# Side-chain changes in a minibinder against a HEPN domain-containing protein

The surface that the binder covers is largely helical, with a nonpolar centre, charged residues around the rim and a loop from the start of the chain along one edge. It belongs to the target, a HEPN domain-containing protein from Actinomycetes, and the binder is a 68-residue minibinder. All structures and effects on binding described here are inferred by computation, not observed.

Target sequence: MARWPRGEATIERLLAAGDLDAIDRSASDGGPLLAQAQRRLKIAEAALDIDTDGAYTNAYDAARLAATALLTQQGLRPTTRGGHRAVEEALLAQFGQGFAKFGVMRRRRHELDYPAATYTESSREEAEGAVGVARLFLDASKKILAELGFFDS

Starting binder sequence: MTEEELEELAEKIKEFVKNKGSLEEKIELAFDEVEEAFKNGELDVSEKFQLAVELKEYLVEEYKKENQ

The binder meets the target mainly through its third helix. Binder residues Val45, Phe49, Ala52 and Val53 cover a patch that includes the target's Phe95, Leu136, Ala140 and Ile144. At the rim, binder Asp44 and Glu47 pair with target Arg6, binder Lys56 with target Asp139, and binder Glu57 with target Lys101. Each round changes one binder residue in the running best, initially the starting design.

## Round 1: E36K

All told, the E36K variant is predicted to bind the target more strongly. Position 36 lies in the binder's second helix, and neither glutamate nor lysine makes lasting contact with the target. The charge reversal may act through long-range electrostatics or the binder's own stability, but the contacts offer no explanation. The change is carried forward.

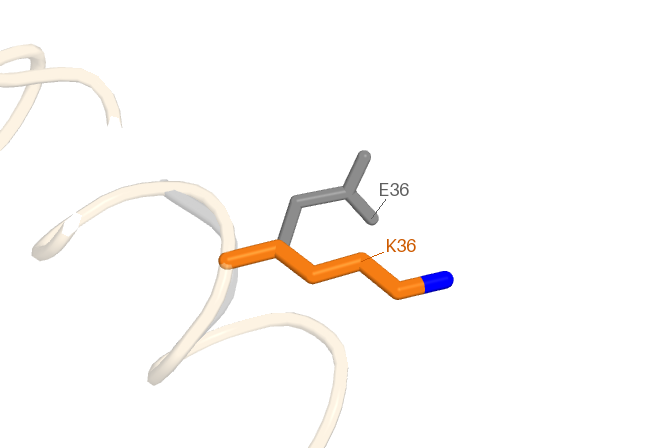
E36K, with no target residue near enough to draw; close-ups show the old side chain in gray, the new in orange and target residues in blue. In every panel, a dashed line is a polar contact in that particular model; some don't hold up in repeat predictions, and the text doesn't count them.

## Round 2: K48R

Set against the running best, the K48R variant is predicted to bind far more weakly. Lys48, in the third helix, hydrogen-bonds to the backbone of target Lys143 and lies against target Ile144. With arginine, no reliable placement of the binder emerges. Since the charge is preserved, the site may depend on lysine's slender chain and compact tip. Lys48 stays.

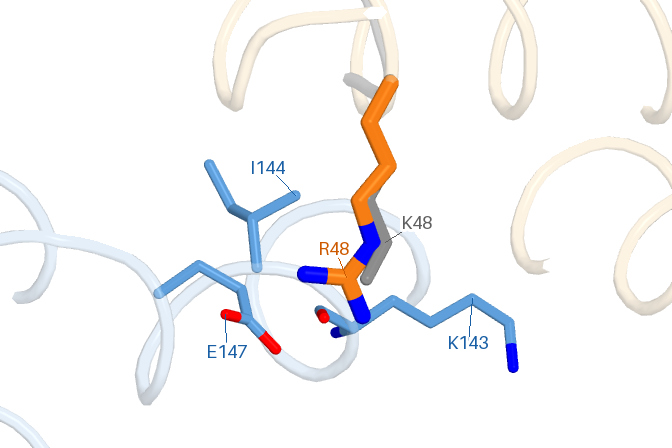
K48R laid onto the earlier pose, with target Lys143, Ile144 and Glu147.

## Round 3: L43Q

For L43Q, the computed effect on binding is a large decrease. Leu43 sits in the loop before the third helix and has no steady contact with the target, yet the glutamine variant has no dependable pose. Leucine perhaps supports the binder's own fold here, a role for which a polar amide is poorly suited. The change is discarded.

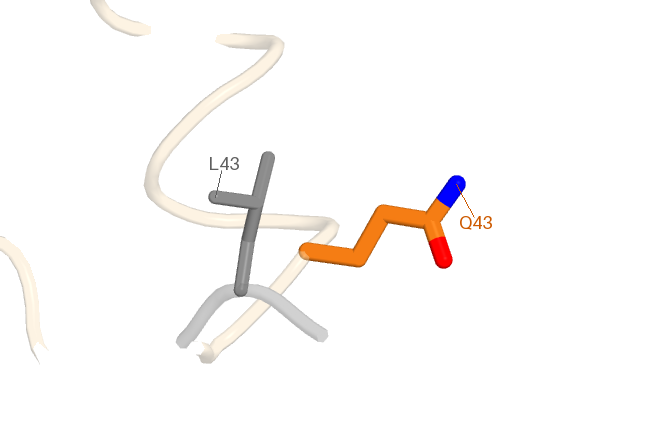
L43Q, with no target residue close enough to show.

## Round 4: S46D

The S46D binder is expected to be much looser than the running best. Ser46, early in the third helix, nestles against target Arg6 and Phe95 and hydrogen-bonds to the backbone of target Gln94. The variant cannot be placed with confidence. Although aspartate might seem a partner for Arg6, it cannot donate a hydrogen bond as serine can, and its charge may be costly beside an aromatic ring. Serine is retained.

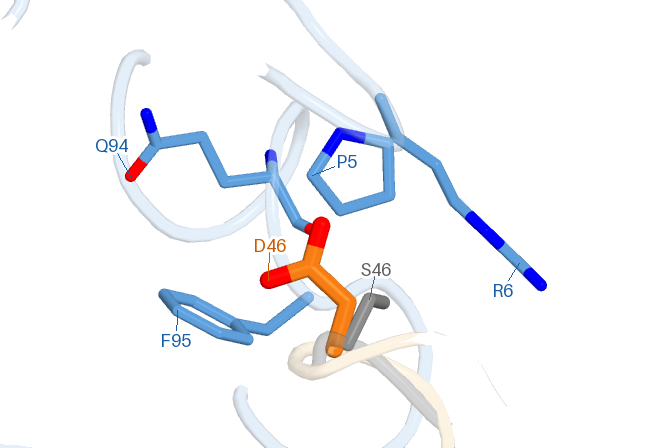
S46D superimposed on the earlier pose, with target Pro5, Arg6, Gln94 and Phe95.

## Round 5: F49L

Consider F49L, which is predicted to weaken binding severely. Phe49 occupies the middle of the interface, touching the target's Phe95, Gly98, Phe99, Ala140 and Ile144. Leucine leaves the binding mode unresolved. It is also hydrophobic, but smaller and branched, and probably cannot fill the space as the flat ring does. The running best keeps Phe49.

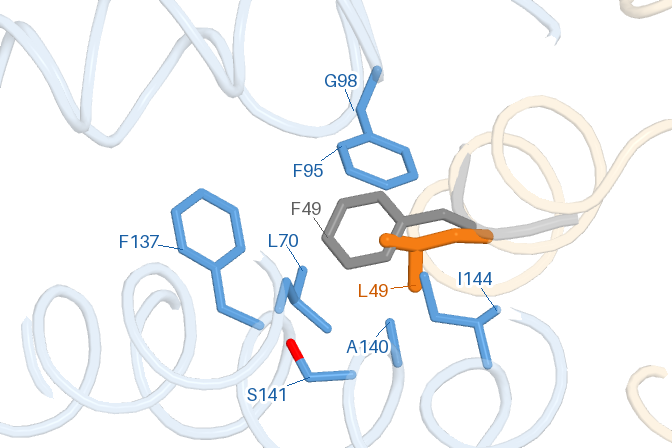
F49L laid onto the earlier pose, among target residues including Phe95, Gly98, Ala140 and Ile144.

## Round 6: L43M

Overall, the L43M variant is predicted to bind about as well as the running best. Methionine, like leucine, makes no persistent contact with the target from this loop. Its tolerance, in contrast to glutamine, supports the inference that the binder needs a nonpolar side chain here for its own structure. With no clear gain, Leu43 remains.

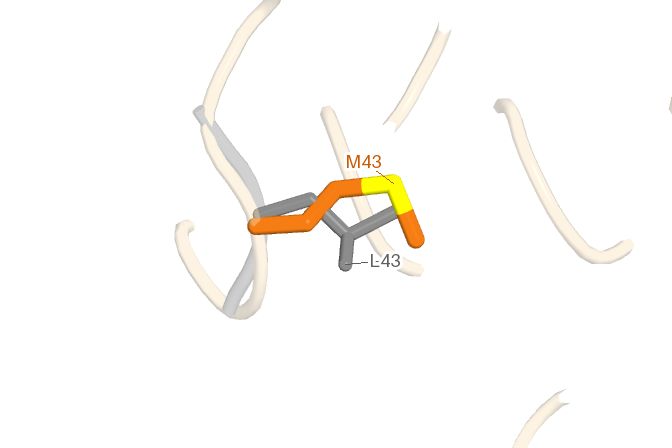
L43M, with no target residue within drawing range.

## Round 7: F49R

Compared with the running best, the F49R variant binds far more weakly in the prediction. The phenylalanine's central contacts, including those with target Phe95 and Ile144, give way to an uncertain pose. Arginine is large, but it probably matches the shape of this site no better than leucine, and it would bring a charge into nonpolar surroundings. The change is dropped.

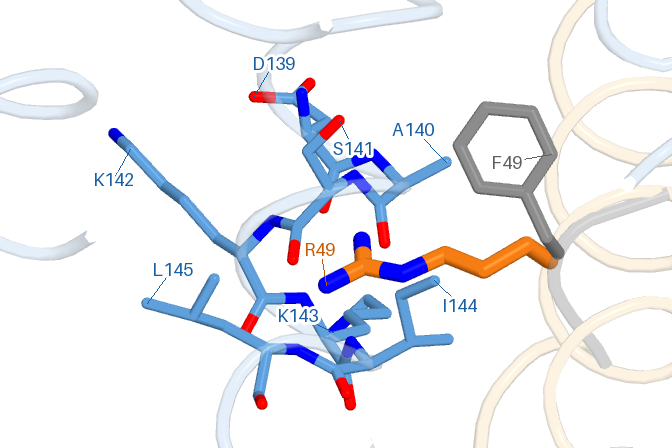
F49R superimposed on the earlier pose, beside the target stretch from Asp139 to Leu145.

## Round 8: E57L

The predicted change in binding for E57L is a decrease. Glu57, further along the third helix, forms a salt bridge with target Lys101 and rests against target Leu136. Leucine preserves the Leu136 contact but cannot pair with the lysine. The extra hydrophobicity apparently fails to repay the lost charge pair, and Glu57 is kept.

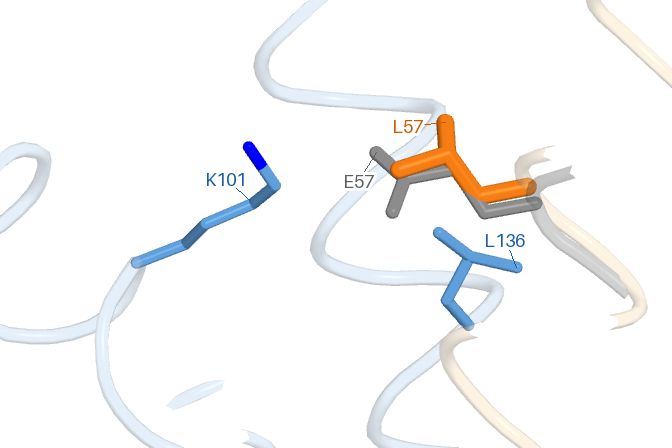
E57L, with target Lys101 and Leu136.

## Round 9: E57R

With E57R, the binder is expected to hold much more loosely than the running best. The pose changes: instead of meeting target Lys101 and Leu136, residue 57 now touches target Glu147 and forms a salt bridge with it. In the original arrangement, arginine would face a like charge on Lys101, which may explain why reversing the charge costs more than removing it. The variant is set aside.

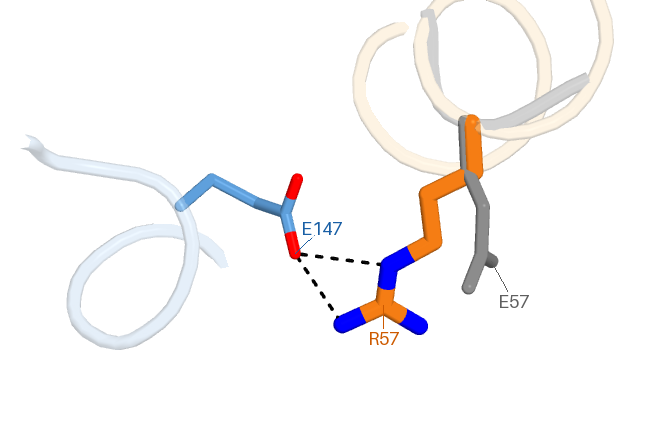
E57R with target Glu147, the old binder laid onto the new pose.

## Round 10: E54A

Consider E54A, which leaves predicted binding about where it was. Glu54 lies in the third helix but has no stable contact with the target, and alanine has none either. The acidic side chain therefore seems to contribute little in either direction. The running best is unchanged.

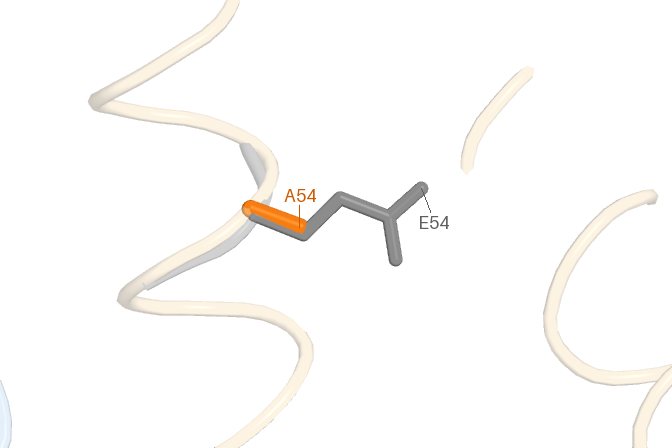
E54A, with no target residue near enough to appear.

## Round 11: A52L

On balance, the A52L variant is predicted to bind more strongly. Ala52, in the third helix, touches only target Ala140, whereas leucine keeps that contact and also reaches target Lys143. The larger side chain plausibly fills spare room against the nonpolar stem of the lysine. Although binder Gln50 loses its contact with target Phe95, A52L joins E36K in the running best.

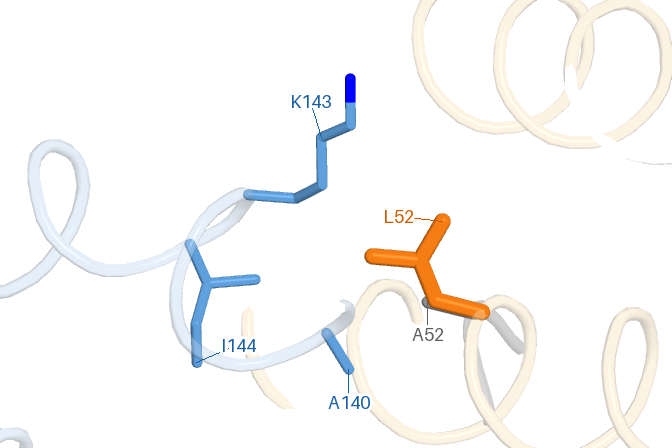
A52L, with target Ala140, Lys143 and Ile144.

## Round 12: S46D

Tried now on the running best that carries Leu52, the S46D variant is again predicted to bind far more weakly. Serine still touches target Arg6 and Phe95 and bonds to the Gln94 backbone, while aspartate again yields no trustworthy pose. Added packing elsewhere does not seem to offset a carboxylate here, so Ser46 stays.

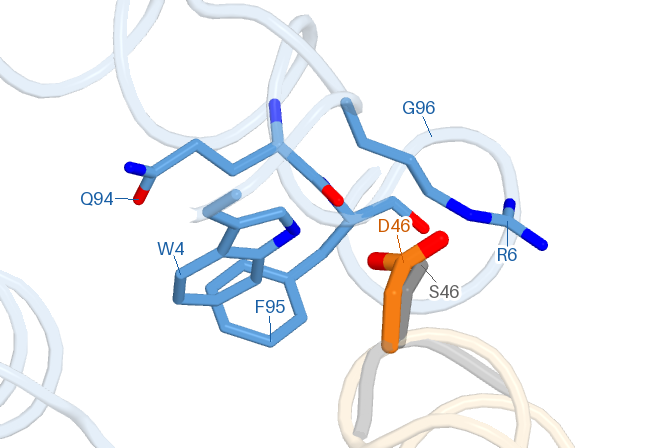
S46D laid onto the earlier pose, with target Trp4, Arg6, Gln94, Phe95 and Gly96.

## Round 13: E54F

For E54F, the computed effect on binding is an increase. Where glutamate had no steady partner, phenylalanine lies against target Gln97 and Gly98. Binder Gln50 also regains its contact with target Phe95 and adds a hydrogen bond to that residue's backbone. Glycine leaves the backbone exposed, which suits a flat ring. Because alanine made little difference earlier, the gain probably comes from adding the ring rather than removing the charge. E54F is carried forward.

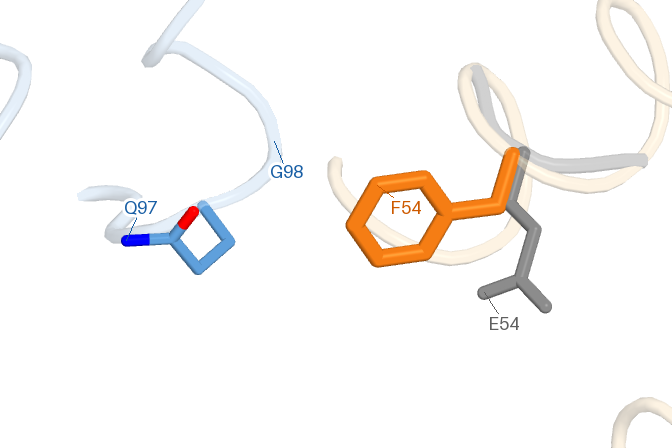
E54F, with target Gln97 and Gly98.

## Round 14: K48Y

The K48Y binder is modelled as far looser than the running best. Lys48 lies along target Lys143 and Ile144 and bonds to the backbone of the former. Tyrosine appears in a different pose, touching target Phe95 and Gly98 and hydrogen-bonding to the backbones of both and of Gln97. These bonds replace the original arrangement rather than adding to it, and the ring may simply not fit where lysine does. The change is not kept.

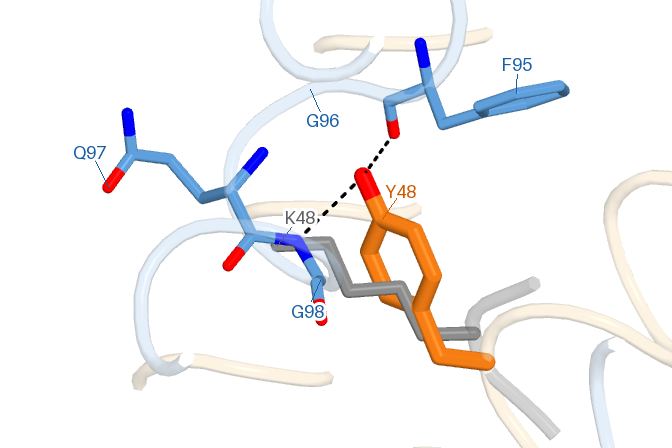
K48Y with target Phe95, Gly96, Gln97 and Gly98, the old binder laid onto the new pose.

## Round 15: F49P

Consider F49P, which sharply worsens predicted binding. It removes the ring that bridges target Phe95 and Gly98 to Ala140 and Ile144, and no convincing pose results. Proline also lacks a backbone amide hydrogen and may distort the third helix. Together with leucine and arginine, it suggests a need for phenylalanine's size and shape, and Phe49 remains.

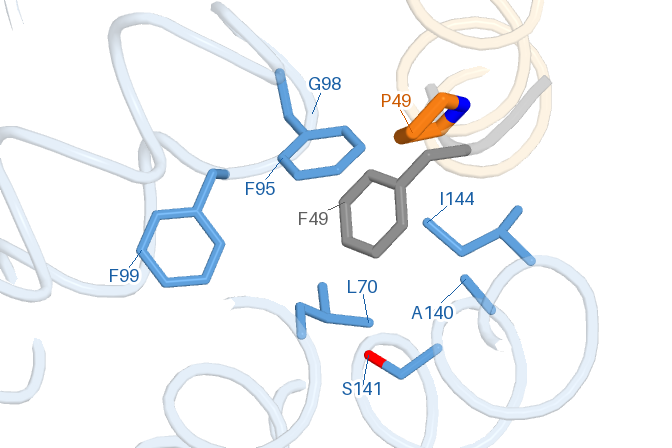
F49P superimposed on the earlier pose, among target residues including Phe95, Gly98, Phe99, Ala140 and Ile144.

## Round 16: K48W

All told, the K48W variant is predicted to bind much more weakly. The lysine's contacts with target Lys143 and Ile144 vanish as the binder adopts another pose, with tryptophan against target Phe95 through Gly98 and bonded to the Phe95 backbone. Like arginine and tyrosine, tryptophan is broader than lysine, again suggesting a narrow site. Lys48 is retained.

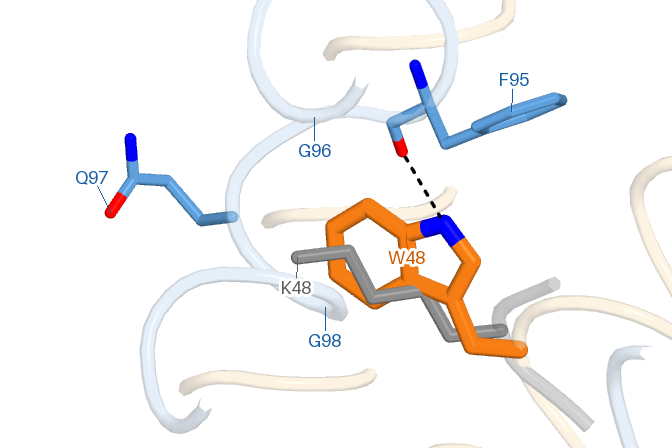
K48W with target Phe95 through Gly98, the old binder laid onto the new pose.

## Round 17: S46N

Relative to the running best, the S46N variant is predicted to bind more weakly. Asparagine keeps serine's hydrogen bond to the target's Gln94 backbone and its contact with Phe95, and now also leans on Gln94, but it loses target Trp4 and Arg6. Binder Val45 trades target Trp4 for Glu147, while binder Gln50 loses its bond to the target's Phe95 backbone and its contact with Gly98. The neutral amide is tolerated better than aspartate, but its bulk seems to unsettle its neighbours. Ser46 stays.

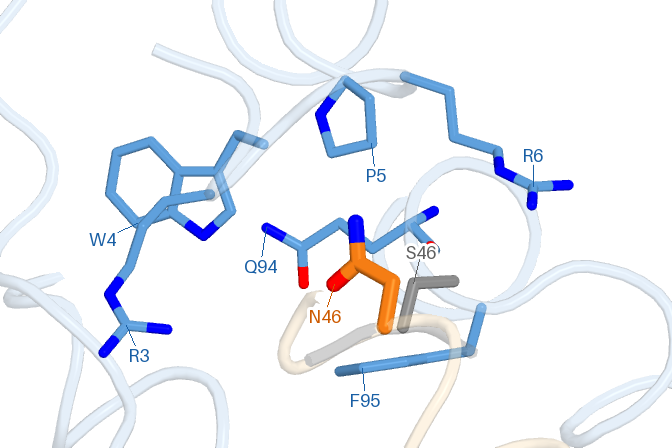
S46N, with target Arg3, Trp4, Pro5, Arg6, Gln94 and Phe95.

## The best design

The best design overall comes from round 13 and combines E36K, A52L and E54F. It is predicted to bind far better than the starting design, with a confidently modelled interface.

Final binder sequence: MTEEELEELAEKIKEFVKNKGSLEEKIELAFDEVEKAFKNGELDVSEKFQLLVFLKEYLVEEYKKENQ

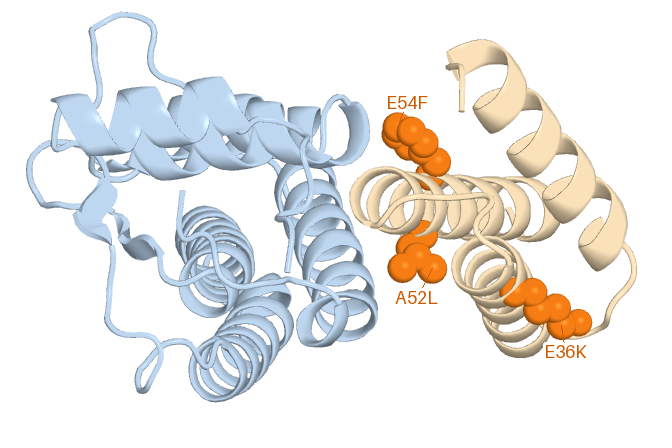
The whole final complex, with the target in pale blue, the binder in pale orange and the side chains that differ from the start as orange spheres.

## What this target wants from a binder

The predictions favor a helix that places phenylalanine at binder position 49, between the target's Phe95 and Ile144. Beside this anchor they favor a small hydrogen-bonding serine at 46, against the target's Gln94 backbone, and a slender lysine at 48, reaching its Lys143 backbone. Nonpolar additions help at the margins, with leucine at 52 against target Ala140 and Lys143, and phenylalanine at 54 over target Gln97 and Gly98.

At the rim, they favor glutamate at 57 opposite target Lys101. The salt bridges to target Arg6 and Asp139 persist in the final model, though their binder partners are untested. Away from the interface, position 43 appears to need a nonpolar side chain, and lysine is preferred to glutamate at 36 for reasons that remain unclear.

The changes to avoid, on these predictions, are replacing the ring at 49, enlarging or acidifying 46, broadening 48, removing or reversing the charge at 57, and making 43 polar. New contacts look most useful when they extend the existing pose, since every variant that moves to a different one fares far worse.